Biochemist: What is the target, and where is the site?

Structural biologist: It is a bacterial protein with a ferritin-like domain. The site is a helical surface rich in charged and polar side chains.

Biochemist: The target sequence is: MSTPENLEDIYIDELADNWSANDQMRKAVKEMAKVAGDDTLRKRLEKASEGIEKHTETIKSLLEELGEDEPEHCKGMEGLVKEAHKHAIDADIEDSDVRDVVIITQYQRMCHYGLAGLGSAKAFAEALGMDDHAQKLDEIVAQIYDADQNMTDLAERSVNLRAKEAESEDEDEDEDA

The starting binder, an antibody Fv, is: VH: EVKLHQSGAELVNPGASVKISCKAPGYIFTFAAVEWVKQRPGHGLEWIGEIIPEEGTTNYNEKFKDKATFTADTSSNTAYMQLSSLTSDDSAVYYCAKSKFDYWGQGTTVTVSS VL: DIELTQSPSSMYASLGERVTITCKASQDVSDRLNWFQQKPGKSPKTLIYHGTRSLDGVPSRFSGSGSGQDYSLIISSLEFEDMGIYYCLQDKKLPFTFGGGTKLELK

Here is the predicted structure of the unmutated complex.
């Protein structure tokens, strides 16, 4: 893409990048839902995928108002998705509680990538005086933040504790004899 | 500013039921829990339970599982708590709050007549 | 259920005084400890979450400290508007539980 020359160029680039990032994340989150062991985790990932799709439609509408109709491939999210596939989906993890910890870790990394990008886009829209854009982006950011915190609660109250018990059992049988 | 708005005070007979509403902006209902809290004079605060409206997931304090029922209507951005089989012990102020308790409703006073 | 014991249950303090309110949990809550202020006729307001973190807009005179089972709310210099009842809450484990409250009154 061309070198940005002003704030509006940066804003457009950020929206187009986040469109691609959201499409990639949505697919990875759906794949992680298929391998989630915890029923609550699976349901949350499915709802998160639906929410990402809605966020993407909003991003597309904002770009259309700016005269743009194409995403820009997001190499950052591509890297995060590759890590999610490697560690959460393709890895030969026997214990489903251990896999669920990895799934949550990968999901939250992707959430925070989106918070950084869309939070910046919101700030750009504010500075450009595009108040309707800023409001829509603020709502998206708030939803991502809530989803991330909700996943932290599941991890700390349930999934991480169950995975620790599995590790303890394996360690009891791991003797150098 | 995010604000939760609860329905008004209720004066009810013993044995009846009451339904308290808690209305929030729609983005609050998407991925956050709605918490329900009871406050009686001299008894402090008690957590009744929670609902995540989009998921329909509920978690009840065992003490209240036969007393309270949570529902939500995502189309109207409103969560509900129904209290059944009311007794004088149910006379209290009831609050809703967003998960992490960073925003609270104004409270709903329920008075069960003696 | 995790029990939270607040101390003191009530106290008198003077303007400008440093005030410390304690909350002891019956088991480790891993910093999942929150502090609220409630003024008469009002709903609670969150001051501190995750043991030590202030919510935006909370005056800097309020701070939280502690870990594990032992937590404190500190008011570095008491102001008139700080009168009310203070509660701790753990959200480490369900059911969430509150402390019994500490009533703070002007001396």
């Amino acid at each position: 893409m061309s070198t940005p020359e002003n704030l509006e160029d940066i804003y457009i680039d950020e929206l187009a990048d986040n469109w691609s990032a959201n499409d990639q994340m949505r697919k990875a989150v759906k794949e992680m839902a298929k391998v989630a062991g915890d029923d609550t985790l699976r349901k949350r990932l499915e709802k998160a995928s639906e929410g990402i799709e809605k966020h993407t439609e909003t991003i597309k509408s904002l770009l259309e108002e700016l005269g743009e109709d194409e995403p820009e491939h997001c190499k950052g999210m591509e890297g995060l998705v590759k890590e999610a596939h490697k560690h959460a989906i393709d890895a030969d993890i026997e214990d489903s509680d251990v896999r669920d910890v990895v799934i949550i870790t990968q999901y939250q990394r992707m959430c925070h990538y989106g918070l950084a990008g869309l939070g910046s886009a919101k700030a750009f829209a504010e500075a450009l005086g595009m108040d309707d854009h800023a409001q829509k982006l603020d709502e998206i950011v708030a939803q991502i933040y809530d989803a991330d915190q909700n996943m932290t609660d599941l991890a700390e109250r349930s999934v991480n504790l169950r995975a620790k018990e599995a590790e303890s059992e394996d360690e009891d049988e791991d003797e150098d004899a | 500013e995010v604000k939760l708005h609860q329905s008004g005070a209720e004066l009810v007979n013993p044995g009846a039921s009451v339904k308290i509403s808690c209305k929030a902006p729609g983005y609050i209902f998407t991925f956050a829990a709605v918490e329900w809290v009871k406050q009686r004079p001299g008894h402090g605060l008690e957590w009744i339970g929670e609902i995540i409206p989009e998921e329909g997931t509920t978690n009840y304090n065992e003490k209240f599982k036969d007393k309270a029922t949570f529902t939500a209507d995502t189309s109207s951005n409103t969560a509900y708590m129904q209290l059944s089989s009311l007794t004088s012990d149910d006379s209290a102020v009831y609050y809703c709050a967003k998960s992490k308790f960073d925003y609270w409703g104004q409270g709903t006073t329920v008075t069960v007549s003696s | 259920d995790i029990e939270l014991t607040q101390s003191p249950s009530s106290m008198y303090a003077s303007l400008g005084e440093r005030v410390t309110i304690t909350c002891k949990a019956s088991q480790d809550v891993s910093d999942r400890l929150n502090w609220f202020q409630q003024k008469p006729g009002k709903s609670p307001k969150t001051l501190i979450y995750h043991g030590t973190r202030s919510l935006d807009g909370v005056p800097s005179r309020f701070s939280g400290s502690g870990s594990g089972q032992d937590y404190s709310l500190i008011i570095s210099s008491l102001e008139f508007e700080d009168m009310g009842i203070y509660y701790c809450l753990q959200d480490k484990k369900l059911p969430f539980t509150f402390g019994g409250g500490t009533k703070l009154e002007l001396k």

Structural biologist: HC and LC mark the binder's heavy and light chains, each numbered sequentially; residues without either label are the target's. All structures and binding outcomes here are computed, with no experimental test.

Biochemist: After HC I52L, HC K100P and LC F96Y, does the mutant bind more or less avidly?

Structural biologist: Far less avidly, the prediction says. Proline cannot keep the salt bridge from HC Lys100 to Asp153. HC Ile52 originally grazes Arg44 and Asn150, and LC Phe96 rests against Arg157. The mutant has no reliable placement, and the changes cannot be judged separately.

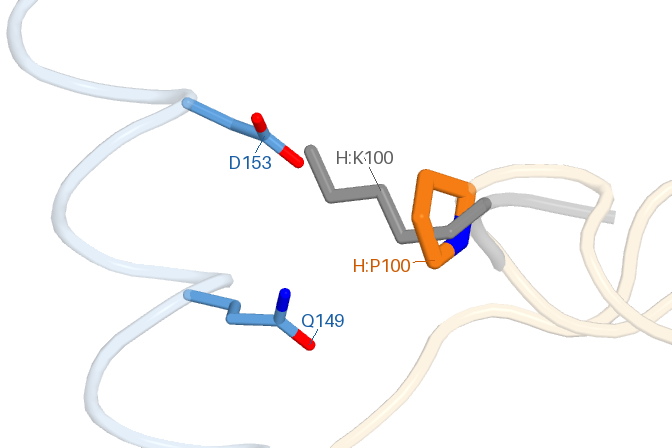
HC K100P near Gln149 and Asp153, with the old side chain gray, the new one orange and target residues blue. Dashes in these pictures mark polar contacts in a single prediction; only those that persist from model to model count as bonds in the text.

Biochemist: Is binding gained or reduced with HC Y27M, F31V and K98Y?

Structural biologist: Greatly reduced, in the model. In CDR-H1, HC Tyr27 lies against Glu139 and Gln143, while HC Phe31 covers Gln143, Asp146 and Ala147. Both rings go, as does the charge pairing HC Lys98 with Asp146. Any of these losses could matter.

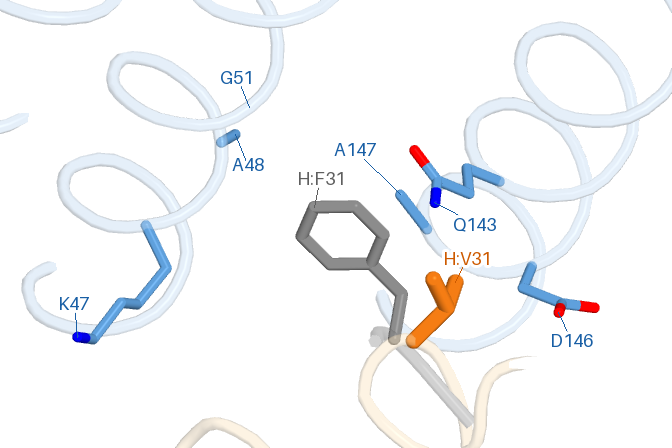
HC F31V beside Gln143, Asp146 and Ala147.

Biochemist: Are HC Y27E, LC R32Y and LC K92I likely to make the binder stickier?

Structural biologist: No, likely much less sticky. LC Arg32 forms salt bridges with Asp153 and Glu156, which tyrosine cannot, and LC Lys92, at the edge of Arg157, also loses its charge. With a glutamate added near Glu139, the binder plausibly becomes too negative for this acidic stretch.

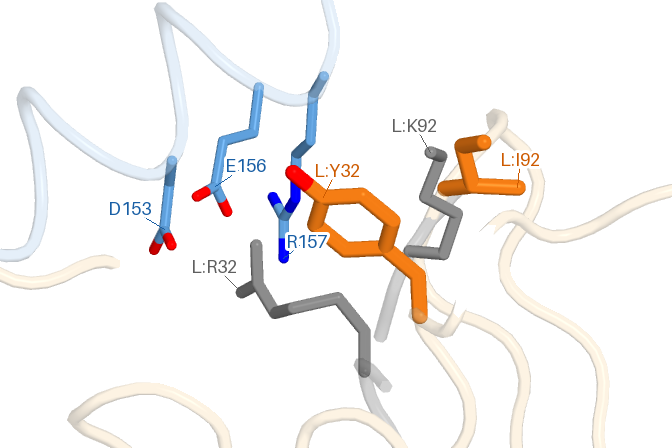
LC R32Y and K92I with Asp153, Glu156 and Arg157.

Biochemist: Up, down, or flat: binding after HC A32S, LC D91Y and LC K92Y?

Structural biologist: Predicted to go sharply down. HC Ala32 sits against Asp146, and LC Asp91 has a backbone hydrogen bond with Arg157. Neighboring tyrosines might crowd CDR-L3, but no dependable complex emerges to show it.

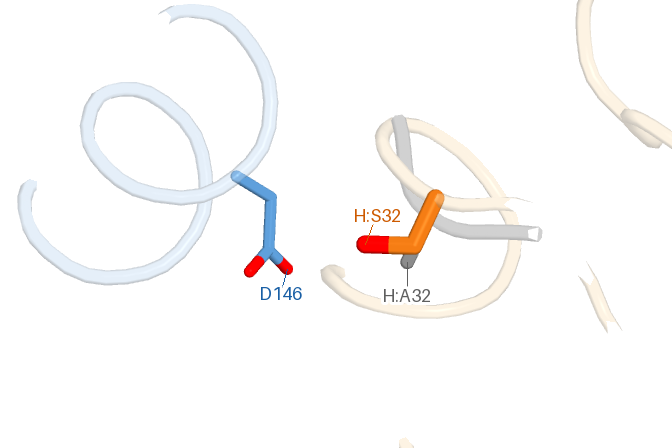
HC A32S next to Asp146.

Biochemist: After HC E55Q, is binding more or less avid?

Structural biologist: Much less avid, by the computed estimate. HC Glu55, in CDR-H2, forms a salt bridge with Arg44. Glutamine keeps the shape but drops the charge, so this lone change suggests that the charge matters.

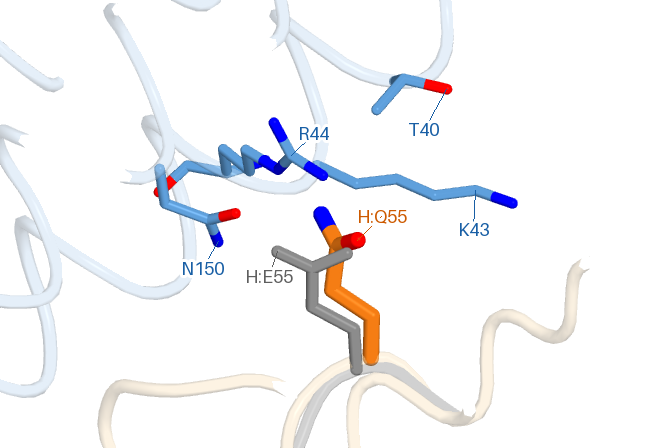
HC E55Q near Lys43 and Arg44.

Biochemist: Is binding gained or reduced with HC F31Q, HC K98R and LC D91Q?

Structural biologist: Heavily reduced, as modeled. Glutamine replaces both the broad ring of HC Phe31 and the acidic LC Asp91 beside Arg157. Arginine keeps the charge of HC Lys98 but may meet Asp146 differently. The mutant's position is too uncertain to assign blame.

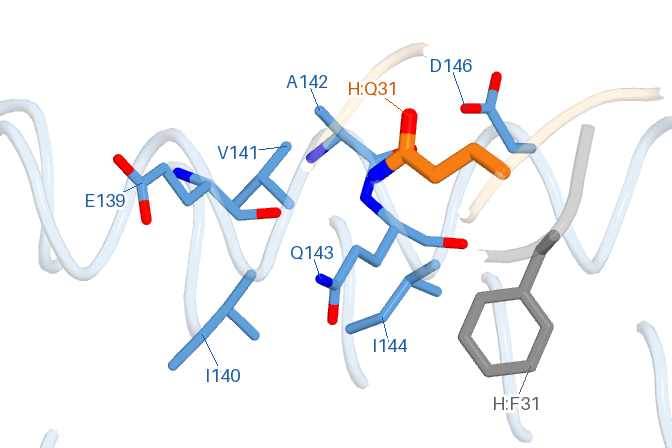
HC F31Q with Glu139, Gln143 and Asp146.

Biochemist: Are HC I52L, HC S99R and LC F96Y likely to make it stickier?

Structural biologist: Yes, likely stickier. HC Ser99 has no lasting contact, whereas arginine there hydrogen-bonds to Asn150 and forms a salt bridge with Asp153. LC Tyr96 keeps a ring against Arg157 and adds a hydrogen bond. HC Leu52 remains peripheral, and HC Lys100 loosens from Gln149. The new polar bonds probably help, though no change is isolated. This mutant becomes the incumbent, the design we build on and compare against.

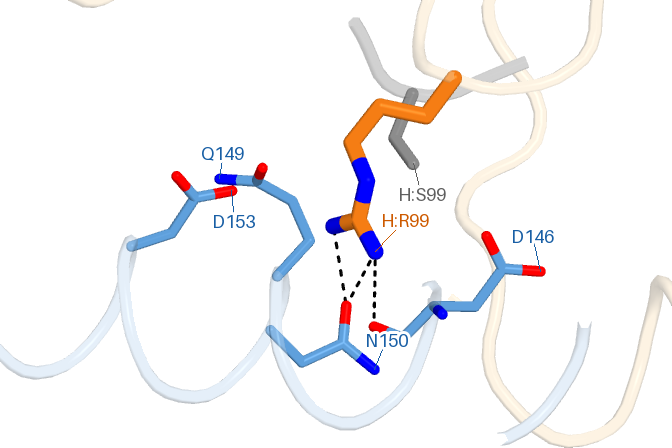
HC S99R among Asp146, Gln149, Asn150 and Asp153.

Biochemist: Up, down, or flat after HC Y27I, HC P53I and LC G51A?

Structural biologist: Predicted binding is about flat. HC Ile27 gives up the tyrosine's contacts, and HC Ala32 leaves Asp146, but HC Ile28 settles against Glu139 and Gln143, perhaps compensating. The other changed positions stay off the target. The incumbent stands.

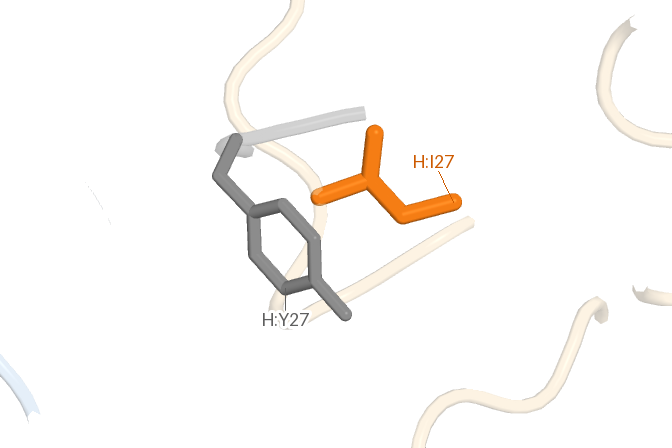
HC Y27I, with no target residue close enough to draw.

Biochemist: After HC K100P alone, does it bind more or less avidly?

Structural biologist: Far less avidly, the model suggests. HC Lys100 now only brushes Gln149, so lost contact explains little. Proline restricts the backbone and might disturb CDR-H3 in this setting.

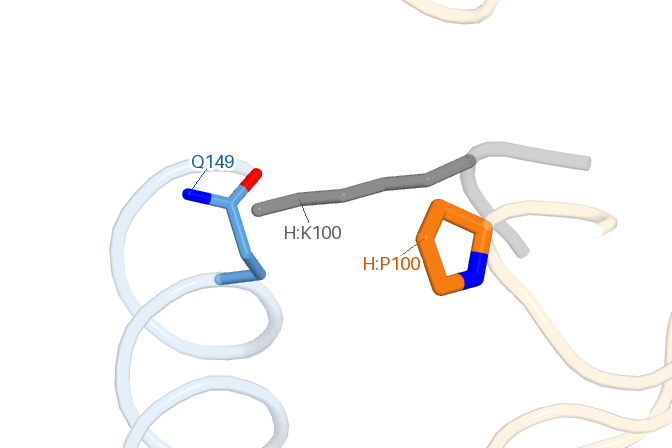
HC K100P beside Gln149.

Biochemist: Is binding gained or reduced with HC T30V?

Structural biologist: Gained, according to the prediction. In the incumbent, HC Thr30 hardly reaches Gln143, while valine nestles against it. Swapping a hydroxyl for a methyl may suit the nonpolar stem of that glutamine. This is the new incumbent.

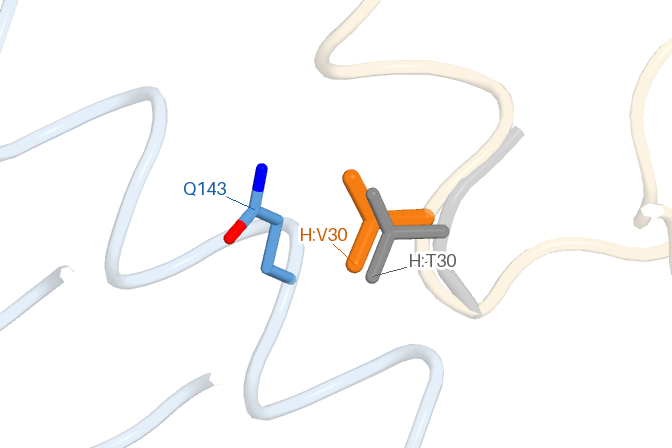
HC T30V beside Gln143.

Biochemist: Are HC V30T, P53I and D102N likely to make it stickier?

Structural biologist: No, likely far less sticky. The reversal removes the valine that fits against Gln143, which probably contributes. HC Pro53 and HC Asp102 have no stable target contacts, so any effect from them would presumably be indirect.

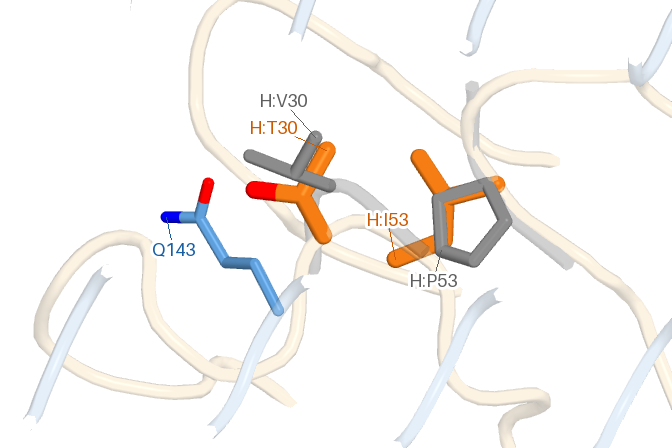
HC V30T and P53I, with Gln143.

Biochemist: Up, down, or flat with HC V30T, HC D102N and LC G51A?

Structural biologist: Well down, in the computation, with no trustworthy docking. Again only HC Val30 among the replaced residues touches the target, but this mutant shares HC D102N with the previous one too, so the cause stays open.

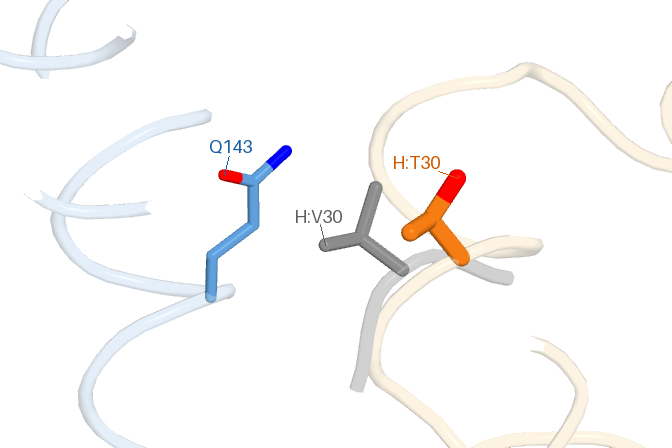
HC V30T near Gln143.

Biochemist: After HC Y27I, HC V30T and LC G51A, is binding more or less avid?

Structural biologist: Predicted to be much less avid. The incumbent's HC Tyr27 and HC Val30 engage Glu139 and Gln143; their replacements hold neither. HC Arg99 switches its salt bridge from Asp153 to Asp146, and LC Lys92 loses one that the incumbent makes with Glu156. The grip seems to loosen at both ends.

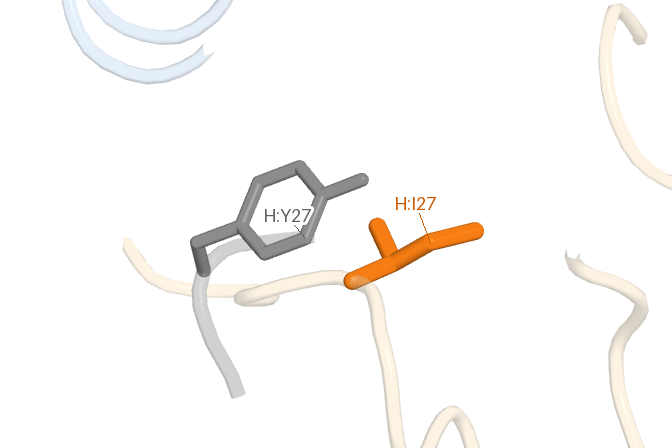
HC Y27I, with no target residue within drawing range.

Biochemist: Is binding gained or reduced with HC Y27K, HC K98L and LC K92R?

Structural biologist: Strongly reduced, by the estimate. Leucine cannot replace the salt bridge from HC Lys98 to Asp146. In principle, HC Lys27 could pair with Glu139 and LC Arg92 with Glu156, but the modeled complex is too doubtful to confirm either.

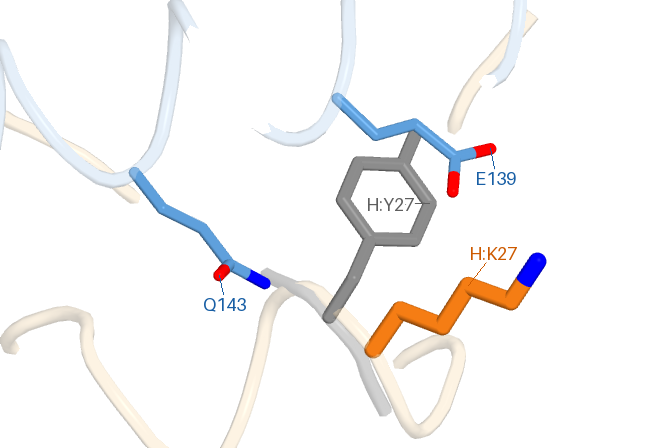
HC Y27K near Glu139 and Gln143.

Biochemist: Is HC K100P likely to make the present incumbent stickier?

Structural biologist: No, likely much less sticky. HC Lys100 has no persistent target contact here, so the contacts offer no explanation. An effect on loop shape remains possible.

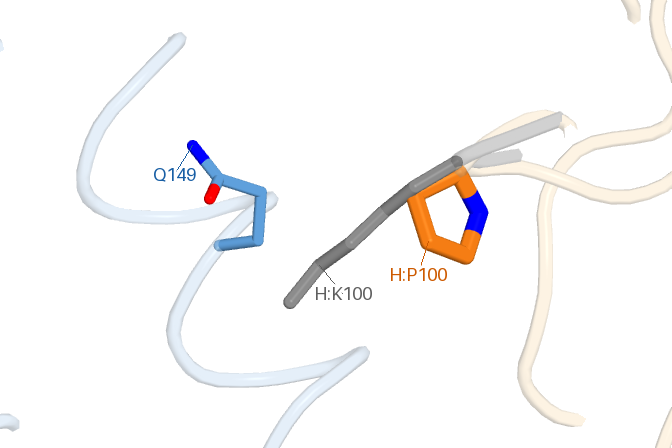
HC K100P near Gln149.

Biochemist: Up, down, or flat after LC G51A?

Structural biologist: Steeply down, as predicted. Neither residue at this CDR-L2 position touches the target, yet the bridge from LC Lys92 to Glu156 disappears. The added methyl may shift nearby loops, though an earlier combination tolerates it.

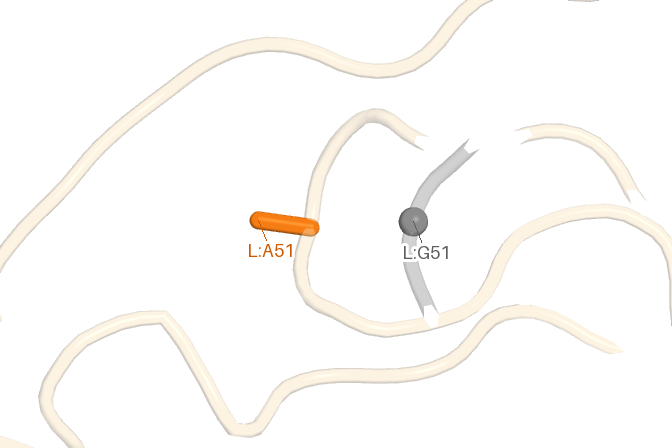
LC G51A, with no target residue near enough to show.

Biochemist: After HC Y27I, K100P and D102N, does it bind more or less avidly?

Structural biologist: More avidly, the model indicates, and this mutant becomes the incumbent. None of the new side chains holds the target, and the HC Tyr27 contacts go. However, HC Ile28 now leans on Gln143, and HC Arg99 adds a salt bridge to Asp146 and a hydrogen bond to its backbone. The loops may settle differently together. Since HC K100P alone fares badly, its effect appears to depend on context.

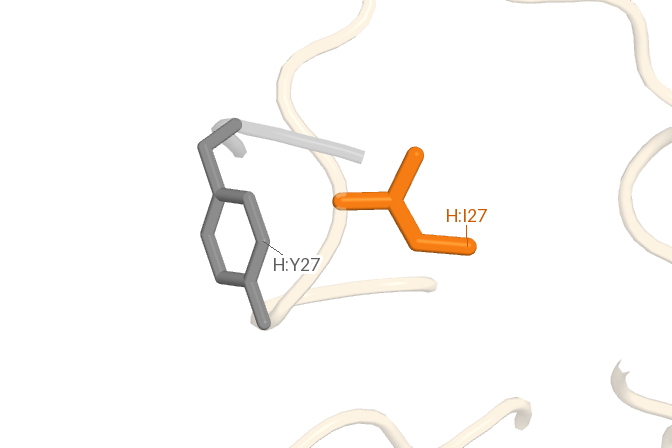
HC Y27I, with no target residue in the close-up.

Biochemist: Which design is best overall?

Structural biologist: That one, with a confidently modeled interface and predicted binding far better than the start. It carries HC Y27I, T30V, I52L, S99R, K100P and D102N, plus LC F96Y.

Its sequence is: VH: EVKLHQSGAELVNPGASVKISCKAPGIIFVFAAVEWVKQRPGHGLEWIGEILPEEGTTNYNEKFKDKATFTADTSSNTAYMQLSSLTSDDSAVYYCAKRPFNYWGQGTTVTVSS VL: DIELTQSPSSMYASLGERVTITCKASQDVSDRLNWFQQKPGKSPKTLIYHGTRSLDGVPSRFSGSGSGQDYSLIISSLEFEDMGIYYCLQDKKLPYTFGGGTKLELK

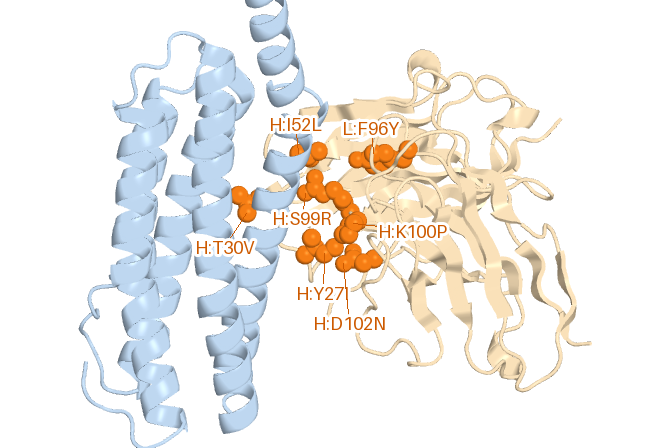
The final complex, with the target pale blue, the binder pale orange and side chains that differ from the start as orange spheres.

Biochemist: What does this target want from a binder?

Structural biologist: The predictions favor a nonpolar patch backed by matched charges. HC Ile28 and HC Val30 lie against Gln143, while the ring of HC Phe31 spans Lys47, Ala48, Gln143, Asp146 and Ala147. Acidic HC Glu54 and HC Glu55 meet Lys47 and Arg44. Basic residues line the acidic stretch: HC Lys98 at Asp146, HC Arg99 at Asp146 and Asp153, LC Arg32 at Asp153, and LC Lys92 at Glu156. Arg157 takes nonpolar contact from LC Leu94 and a hydrogen bond from LC Tyr96.

The clearest things to avoid are neutralizing HC Glu55, returning HC Val30 to threonine, and introducing HC K100P or LC G51A alone. Replacing HC Phe31, HC Lys98 or LC Arg32 also looks risky, though that evidence comes only from combined changes.